# Editing a minibinder against an XRE-family regulator

The target was a putative XRE-family transcriptional regulator from Actinomycetes.

Target sequence: MADSDGGMPDLAERLDHLFRTVPRPGGRGLWSNEQASVELARQGTPMSAAYLSQLRNGKRDNPSARHLNALASLFAVPISYFFDSDTADKINNDLRLLSAIRDSDVQAIALRAHGLSPDGLASVKGIIDHIRKVEQLPDEGDPTDDVDQDPPSRPE

Starting binder, 90 residues: SDDEGDSEESRERRRLRAEGVARFDEISNDPNSSFEDLLLFIAAHVALVGDDEALDFFIVRFRLQRRISDGDEEAEEQLERLKEDYLALN

Modelled complex:
């Protein structure tokens, strides 16, 4: 049985996800390692672009608490994002949903639903939940816990 | 007179941005509102504004909200700058 390395084994994945999903303030695209390095230095916690690359690919897995605080601040997440899997999953699911809004079909549905009564919205949610179950999509869940990949059976 | 089409379009877009900032604040501060209410508002409003900058703003705005709820004063200052930059867009 291989020993765990004792660090934060999900750190690289969580940090890389932030780099790939969180835009820079002002809508100017995502952070590159170099852009992040410059801003971190300006904020008082310098980290080289090479060091950021090594954290993102897992070649380094034990940053100091000061470095983690600076990274959390850069991406506007709580520091617990890097430590607590429930927090990370919740924030990642929120980001996934917000990013899905770029889809024009999702936006069109939202326009049609906005302004419905609470009962009307509950009905729409129920229909969507039903379709998601038919398509075997997850509701809320740890990705390692409850992903079911069985193909659907078709009635006649 | 007001016959400049792109000027009128730019004024409407700026009005929508200001409305979106104010409405997000109202919904996020309402104890009766849920995350789903906020997400629905964001999706509908991004469709009205019609640009990627609106969604990018709300992604960062939402994440700052979590830190502000924890009493983080730096997040409040970051939010103020974020709003100013966003409202200055055409």
């Amino acid at each position: 049985m291989a020993d765990s390395d004792g660090g934060m084994p999900d750190l690289a994945e969580r940090l890389d996800h932030l780099f790939r999903t969180v835009p820079r303030p002002g809508g100017r695209g995502l952070w590159s390692n170099e852009q992040a390095s410059v801003e971190l230095a300006r904020q008082g916690t310098p980290m080289s672009a090479a060091y950021l690359s090594q954290l993102r690919n897992g070649k380094r897995d034990n940053p100091s608490a000061r470095h983690l605080n600076a990274l959390a601040s850069l991406f506007a997440v709580p520091i617990s994002y890097f430590f607590d899997s429930d927090t990370a999953d919740k924030i990642n699911n929120d980001l996934r949903l917000l990013s899905a809004i770029r889809d024009s079909d999702v936006q069109a549905i939202a326009l049609r639903a906005h302004g419905l009564s609470p009962d009307g919205l509950a009905s729409v949610k129920g229909i969507i939940d039903h379709i998601r179950k038919v398509e075997q999509l997850p509701d809320e869940g740890d990705p390692t816990d409850d992903v079911d990949q069985d193909p659907p059976s078709r009635p006649e | 007179s007001d016959d400049e089409g792109d000027s009128e379009e730019s004024r409407e877009r700026r009005r929508l941005r200001a409305e979106g900032v104010a409405r997000f604040d109202e919904i996020s501060n309402d104890p009766n509102s849920s995350f789903e209410d906020l997400l629905l508002f964001i999706a509908a409003h991004v469709a009205l504004v019609g640009d990627d900058e609106a969604l990018d703003f709300f992604i960062v705005r939402f994440r700052l909200q979590r830190r502000i709820s924890d009493g983080d004063e730096e997040a409040e200052e970051q939010l103020e700058r974020l709003k100013e930059d966003y409202l200055a867009l055409n």

All structures and binding outcomes here were computed, and none was tested by experiment.

## Design 1: p.Leu82Met

Leu82, in the binder's fourth helix, had no assignable partner because the starting binder could not be placed reliably on the target. Once p.Leu82Met was introduced, the predicted interaction persisted essentially unaltered. The placement remained uncertain, leaving no contacts to interpret, and the starting binder stayed the parent sequence.

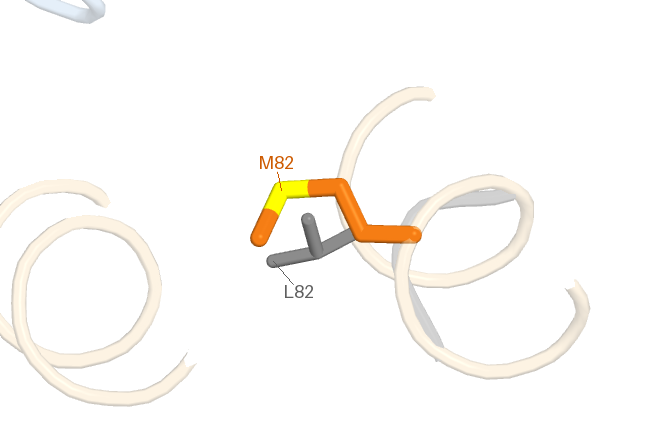
The p.Leu82Met site, with the old binder overlaid on the new pose, old side chain gray and new orange; no target residue, otherwise blue, is near enough to appear. These views use one predicted model apiece and draw its polar contacts as dashes; the description keeps to bonds found in a majority of the models.

## Design 2: p.Glu36Gln

This edit removed a negative charge from the binder's second helix, where the contacts of Glu36 were likewise unknown. Predicted binding was largely unaffected. Gln36 only grazed target Gly141, and the edit was not retained.

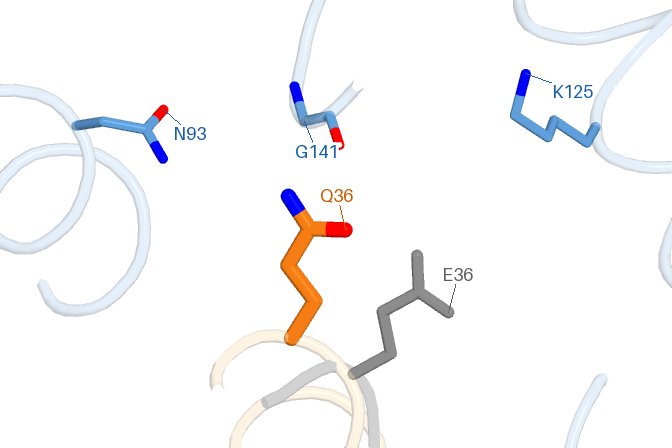
The p.Glu36Gln site with target Asn93, Lys125 and Gly141.

## Design 3: p.Asp72Glu

Asp72, in a binder loop, also had no defined partner. The p.Asp72Glu variant, one methylene longer with the same charge, showed greatly improved predicted binding and became the parent sequence. Glu72 merely brushed target Pro78, too slight a contact to explain the gain.

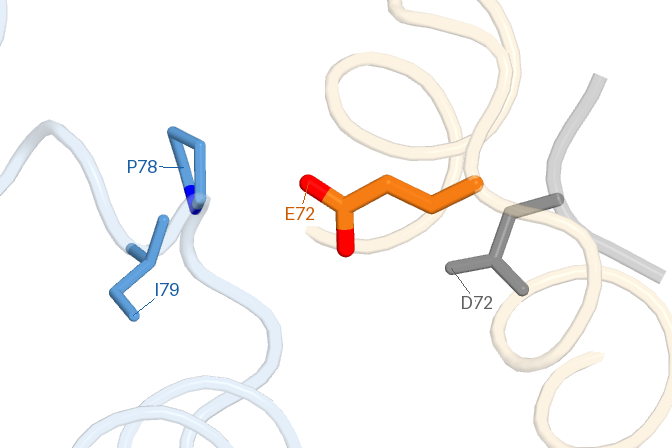
The p.Asp72Glu site with target Pro78 and Ile79.

## Design 4: p.Ala47Ser

Ala47, in the binder's second helix, rested against target Gln107 and Leu111. When p.Ala47Ser was introduced, modelled binding weakened. Ser47 kept Gln107 but lost Leu111, suggesting that a polar hydroxyl suited the leucine's hydrocarbon surface poorly. Alanine was kept.

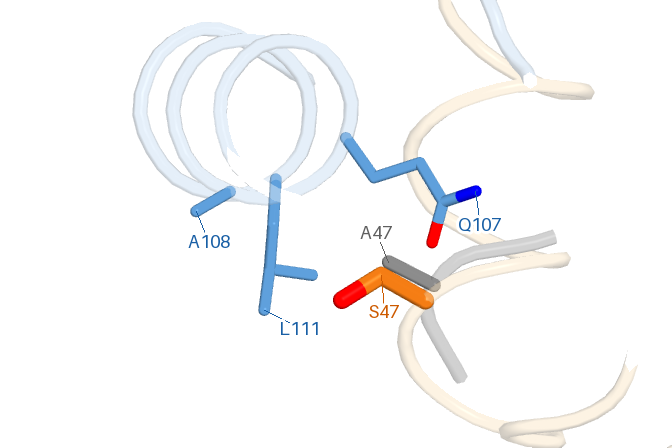
The p.Ala47Ser site with target Gln107, Ala108 and Leu111.

## Design 5: p.Val60Ala

Val60, in the binder's third helix, lay against Pro23 in a target loop. With p.Val60Ala introduced, predicted affinity fell sharply.

Ala60 made no lasting contact, and the binder shifted. Its Glu53 and Asp56 lost target Gly27, while its Ile59 lost Pro23. The branched valine probably helped seat this helix against the loop, and it was retained.

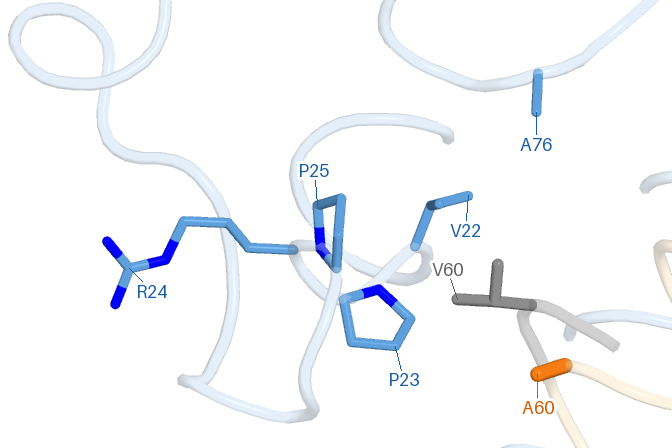
The p.Val60Ala site with target Val22, Pro23, Arg24, Pro25 and Ala76.

## Design 6: p.Arg61Met

The neighboring binder residue, Arg61, had no persistent target contact. Binding of the p.Arg61Met variant was expected to increase relative to the parent sequence, and the edit was carried forward.

Met61 did not engage the target either, although binder Val60 gained contact with target Pro25. Any benefit was presumably indirect, and the contacts did not establish its cause.

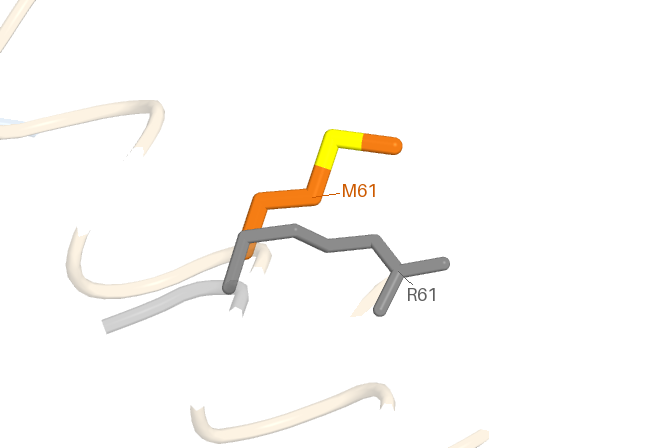
The p.Arg61Met site, with no target residue near enough to be drawn.

## Design 7: p.Phe62Leu

Phe62, in the binder's third helix, leaned on Asp94 and Leu98 of a target helix. Once p.Phe62Leu was introduced, the predicted interaction weakened greatly.

Leu62 reached only Leu98, and binder Ile42 lost target Ile101. Leucine preserved the hydrophobic character but apparently could not fill the space of the broad aromatic ring. Phenylalanine stayed.

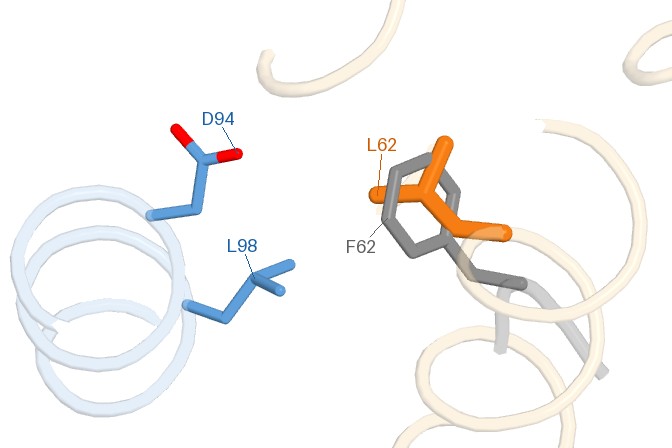
The p.Phe62Leu site with target Asp94 and Leu98.

## Design 8: p.Arg63Leu

Arg63, also in the third helix, touched target Ala76 and hydrogen-bonded to its backbone. Predicted binding was enhanced by p.Arg63Leu, which joined p.Asp72Glu and p.Arg61Met in the parent sequence.

Leu63 gave up the hydrogen bond but nestled among target Val22, Ala76, Val77 and Leu95. Covering this nonpolar patch with a hydrocarbon side chain probably outweighed the loss. Nearby, binder Arg66 met target Ile91, though it also approached the like-charged Lys90, and binder Arg67 met target Pro78. Binder Val60 lost its contact with target Pro25.

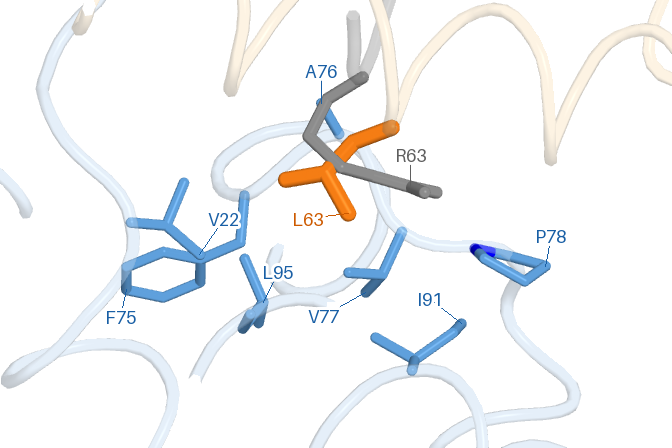
The p.Arg63Leu site with target Val22, Phe75, Ala76, Val77, Pro78, Ile91 and Leu95.

## Design 9: p.Phe62Tyr

This edit added a hydroxyl to binder Phe62, which still lay against target Asp94 and Leu98. The variant showed essentially unchanged predicted binding and was not adopted.

Tyr62 preserved both contacts and hydrogen-bonded to Asp94. Together with the leucine result, this suggested that the ring mattered most. The new bond may only have repaid the cost of removing water from its polar partners.

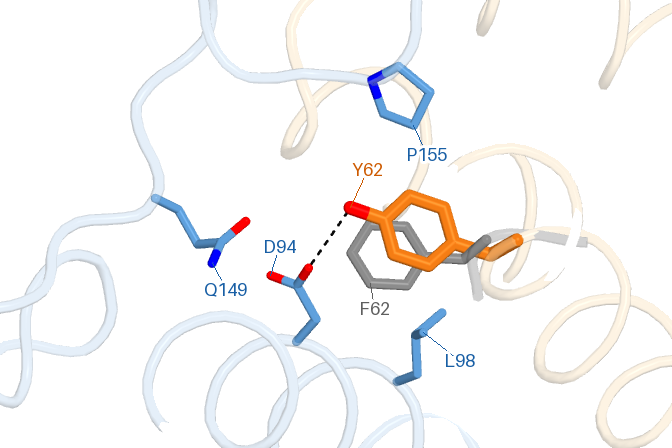
The p.Phe62Tyr site with target Asp94, Leu98, Gln149 and Pro155.

## Design 10: p.Asp56Tyr

Asp56, in the binder's third helix, touched target Pro23 and formed a salt bridge with target Arg102. When p.Asp56Tyr was introduced, modelled binding weakened substantially, and the edit was dropped.

Tyr56 lay against target Arg24 and Pro25 instead. Binder Leu63 lost target Ala76 and Val77, and binder Phe35 lost target Asp94. A new hydrogen bond from binder Arg67 to the target's Ala76 backbone and a salt bridge between binder Asp70 and target Lys90 did not compensate. The bulky, neutral ring probably cost both charge pairing and fit.

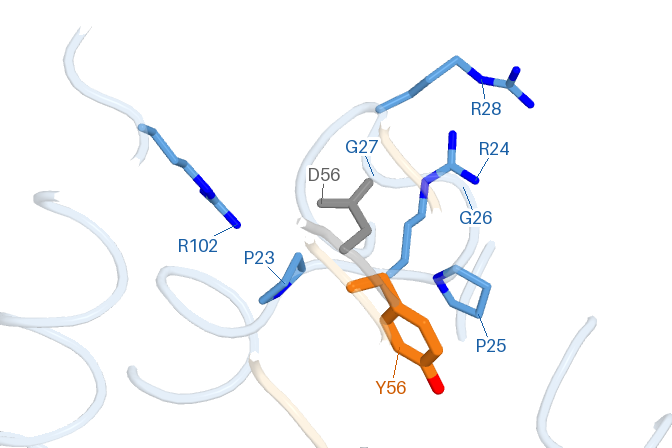
The p.Asp56Tyr site with the target loop from Pro23 to Arg28 and with Arg102.

## Design 11: p.Leu48Glu

Leu48, in the binder's second helix, had no stable target partner. With p.Leu48Glu introduced, predicted affinity held about steady. Glu48 also stayed clear of the target, which probably explained why so different a side chain was tolerated. The parent sequence was unchanged.

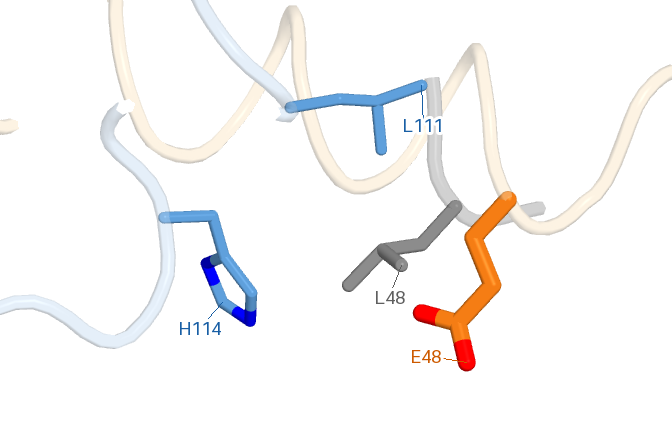
The p.Leu48Glu site with target Leu111 and His114.

## Design 12: p.Val46Arg

Val46, in the same binder helix, made only glancing contact with target Gln107. Binding of the p.Val46Arg variant was expected to decrease relative to the parent sequence, so valine was kept.

Arg46 pressed more fully against Gln107, while binder Phe57 and Val60 gained target Gly26 and Pro25, respectively. These added contacts did not explain the decline, although a long, charged side chain may have been awkward to accommodate here.

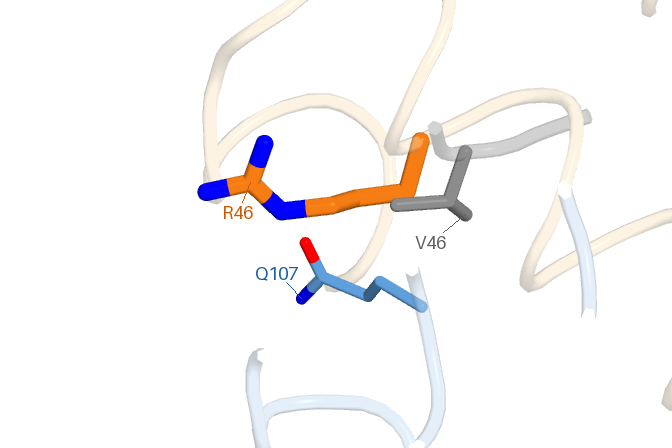
The p.Val46Arg site with target Gln107.

## Design 13: p.Glu53Asp

Glu53, early in the binder's third helix, lay along target Gly26 and Gly27. Once p.Glu53Asp was introduced, the predicted interaction remained much the same. The shorter Asp53 reached only Gly27, implying that the Gly26 contact contributed little. The edit was not carried forward.

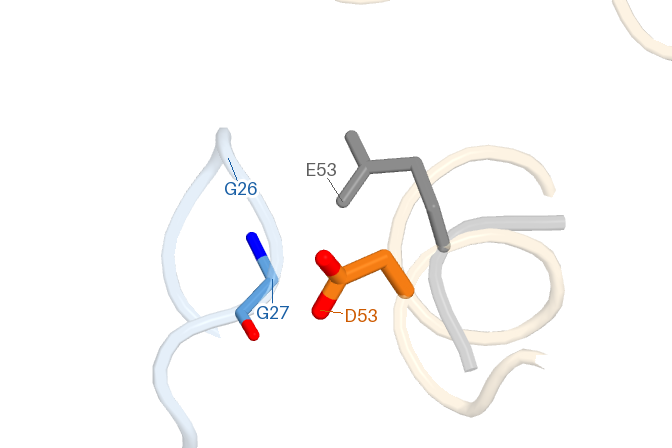
The p.Glu53Asp site with target Gly26 and Gly27.

## Design 14: p.Asp52Asn

The adjacent binder residue, Asp52, just reached target Arg102. Predicted binding was essentially unaffected by p.Asp52Asn. The neutral amide hydrogen-bonded to target Gln107 instead, apparently trading one modest polar contact for another. The parent sequence kept aspartate.

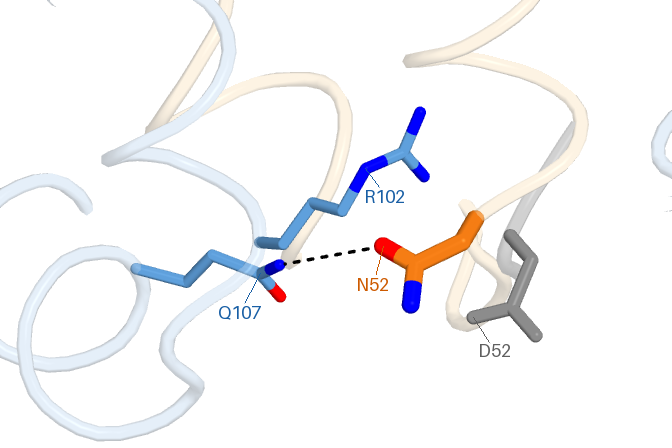
The p.Asp52Asn site with target Arg102 and Gln107.

## Design 15: p.Val60Ala

This edit was revisited in a parent sequence now carrying Met61 and Leu63, where binder Val60 only lightly touched target Pro23 and Ala76. The variant showed greatly reduced predicted binding and was discarded.

Ala60 again had no lasting partner, and a new salt bridge between binder Asp37 and target Lys125 did not make up for it. The same result in both backgrounds suggested that valine's bulk mattered more than its light contacts implied.

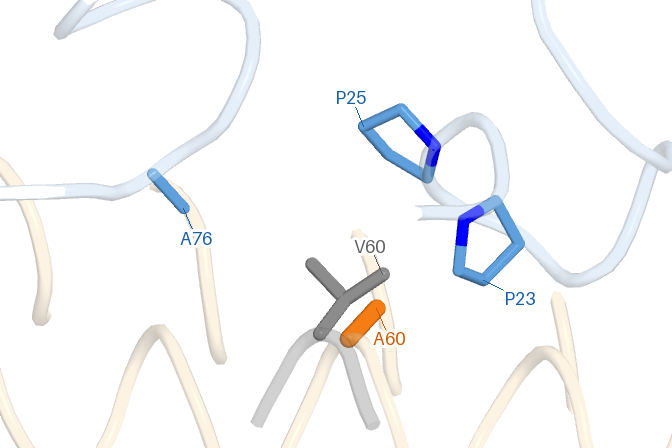
The p.Val60Ala site with target Pro23, Pro25 and Ala76.

## Design 16: p.Asp56Arg

This edit reversed the charge of binder Asp56, the partner of target Pro23 and Arg102. When it was introduced, modelled binding weakened markedly, and aspartate was retained.

Arg56 kept Pro23 and hydrogen-bonded to the backbone of target Gly27, but the salt bridge was gone. Tyrosine had also removed that bridge, so pairing with Arg102 was the likeliest shared explanation, although both replacements were also much larger than aspartate.

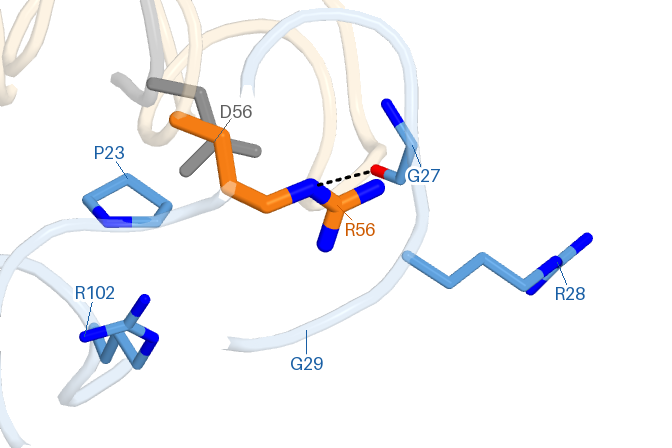
The p.Asp56Arg site with target Pro23, Gly27, Arg28, Gly29 and Arg102.

## Design 17: p.Ala47Met

Binder Ala47 still rested on target Gln107 and Leu111. With p.Ala47Met introduced, predicted affinity stayed roughly level, and the edit was not kept. Met47 preserved both contacts and added target Ala108. Set beside the serine result, this suggested that nonpolar contact with Leu111 mattered more than size.

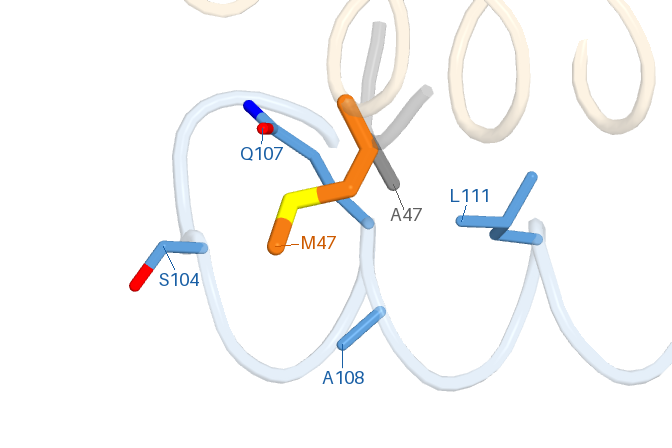
The p.Ala47Met site with target Ser104, Gln107, Ala108 and Leu111.

## The final binder: p.Arg61Met/p.Arg63Leu/p.Asp72Glu

Design 8 was the best overall, with a confidently modelled interface and far better predicted binding than the starting binder.

Final sequence: SDDEGDSEESRERRRLRAEGVARFDEISNDPNSSFEDLLLFIAAHVALVGDDEALDFFIVMFLLQRRISDGEEEAEEQLERLKEDYLALN

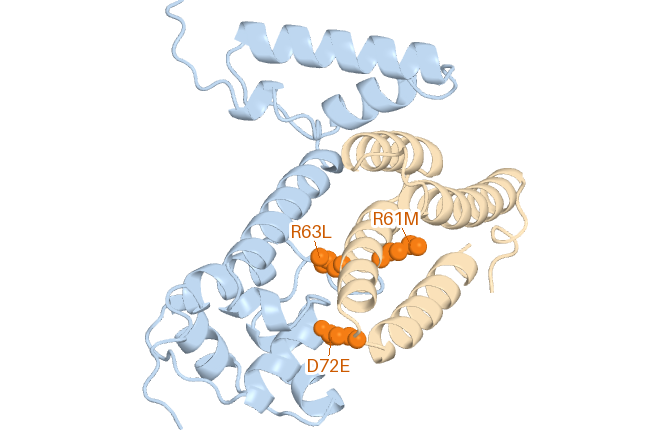
The whole final complex, target pale blue and binder pale orange, with the side chains changed by p.Arg61Met/p.Arg63Leu/p.Asp72Glu as orange spheres.

## What the predictions favored against this target

The binder's second and third helices carried the interface. Binder Phe35, Leu39, Ile42, Ala43, Leu55 and Ile59 covered a hydrophobic stretch formed by target Leu97, Leu98 and Ile101, while binder Leu40 and Ala44 met target Ala110. Salt bridges joined binder Glu36 to target Lys125 and binder Arg66 to target Asp94. Of these binder positions only 36 was varied, and before a reliable pose existed.

Among the tested binder positions, the predictions favored a small acid at 56 facing target Arg102, valine at 60 beside target Pro23, and an aromatic ring at 62 over target Asp94 and Leu98. They also favored leucine at 63 on the target's Val22, Ala76, Val77 and Leu95 patch, and a nonpolar residue at 47 against target Leu111. Binder Met61 and Glu72 helped for reasons the contacts left unexplained, while positions 48, 52 and 53 tolerated the edits tried.

The predictions disfavored shrinking binder residues 60 or 62, placing a large neutral or basic residue at 56, and putting serine at 47 or arginine at 46. New hydrogen bonds alone brought no predicted gain; the models favored keeping nonpolar surfaces covered and the Arg102 salt bridge intact.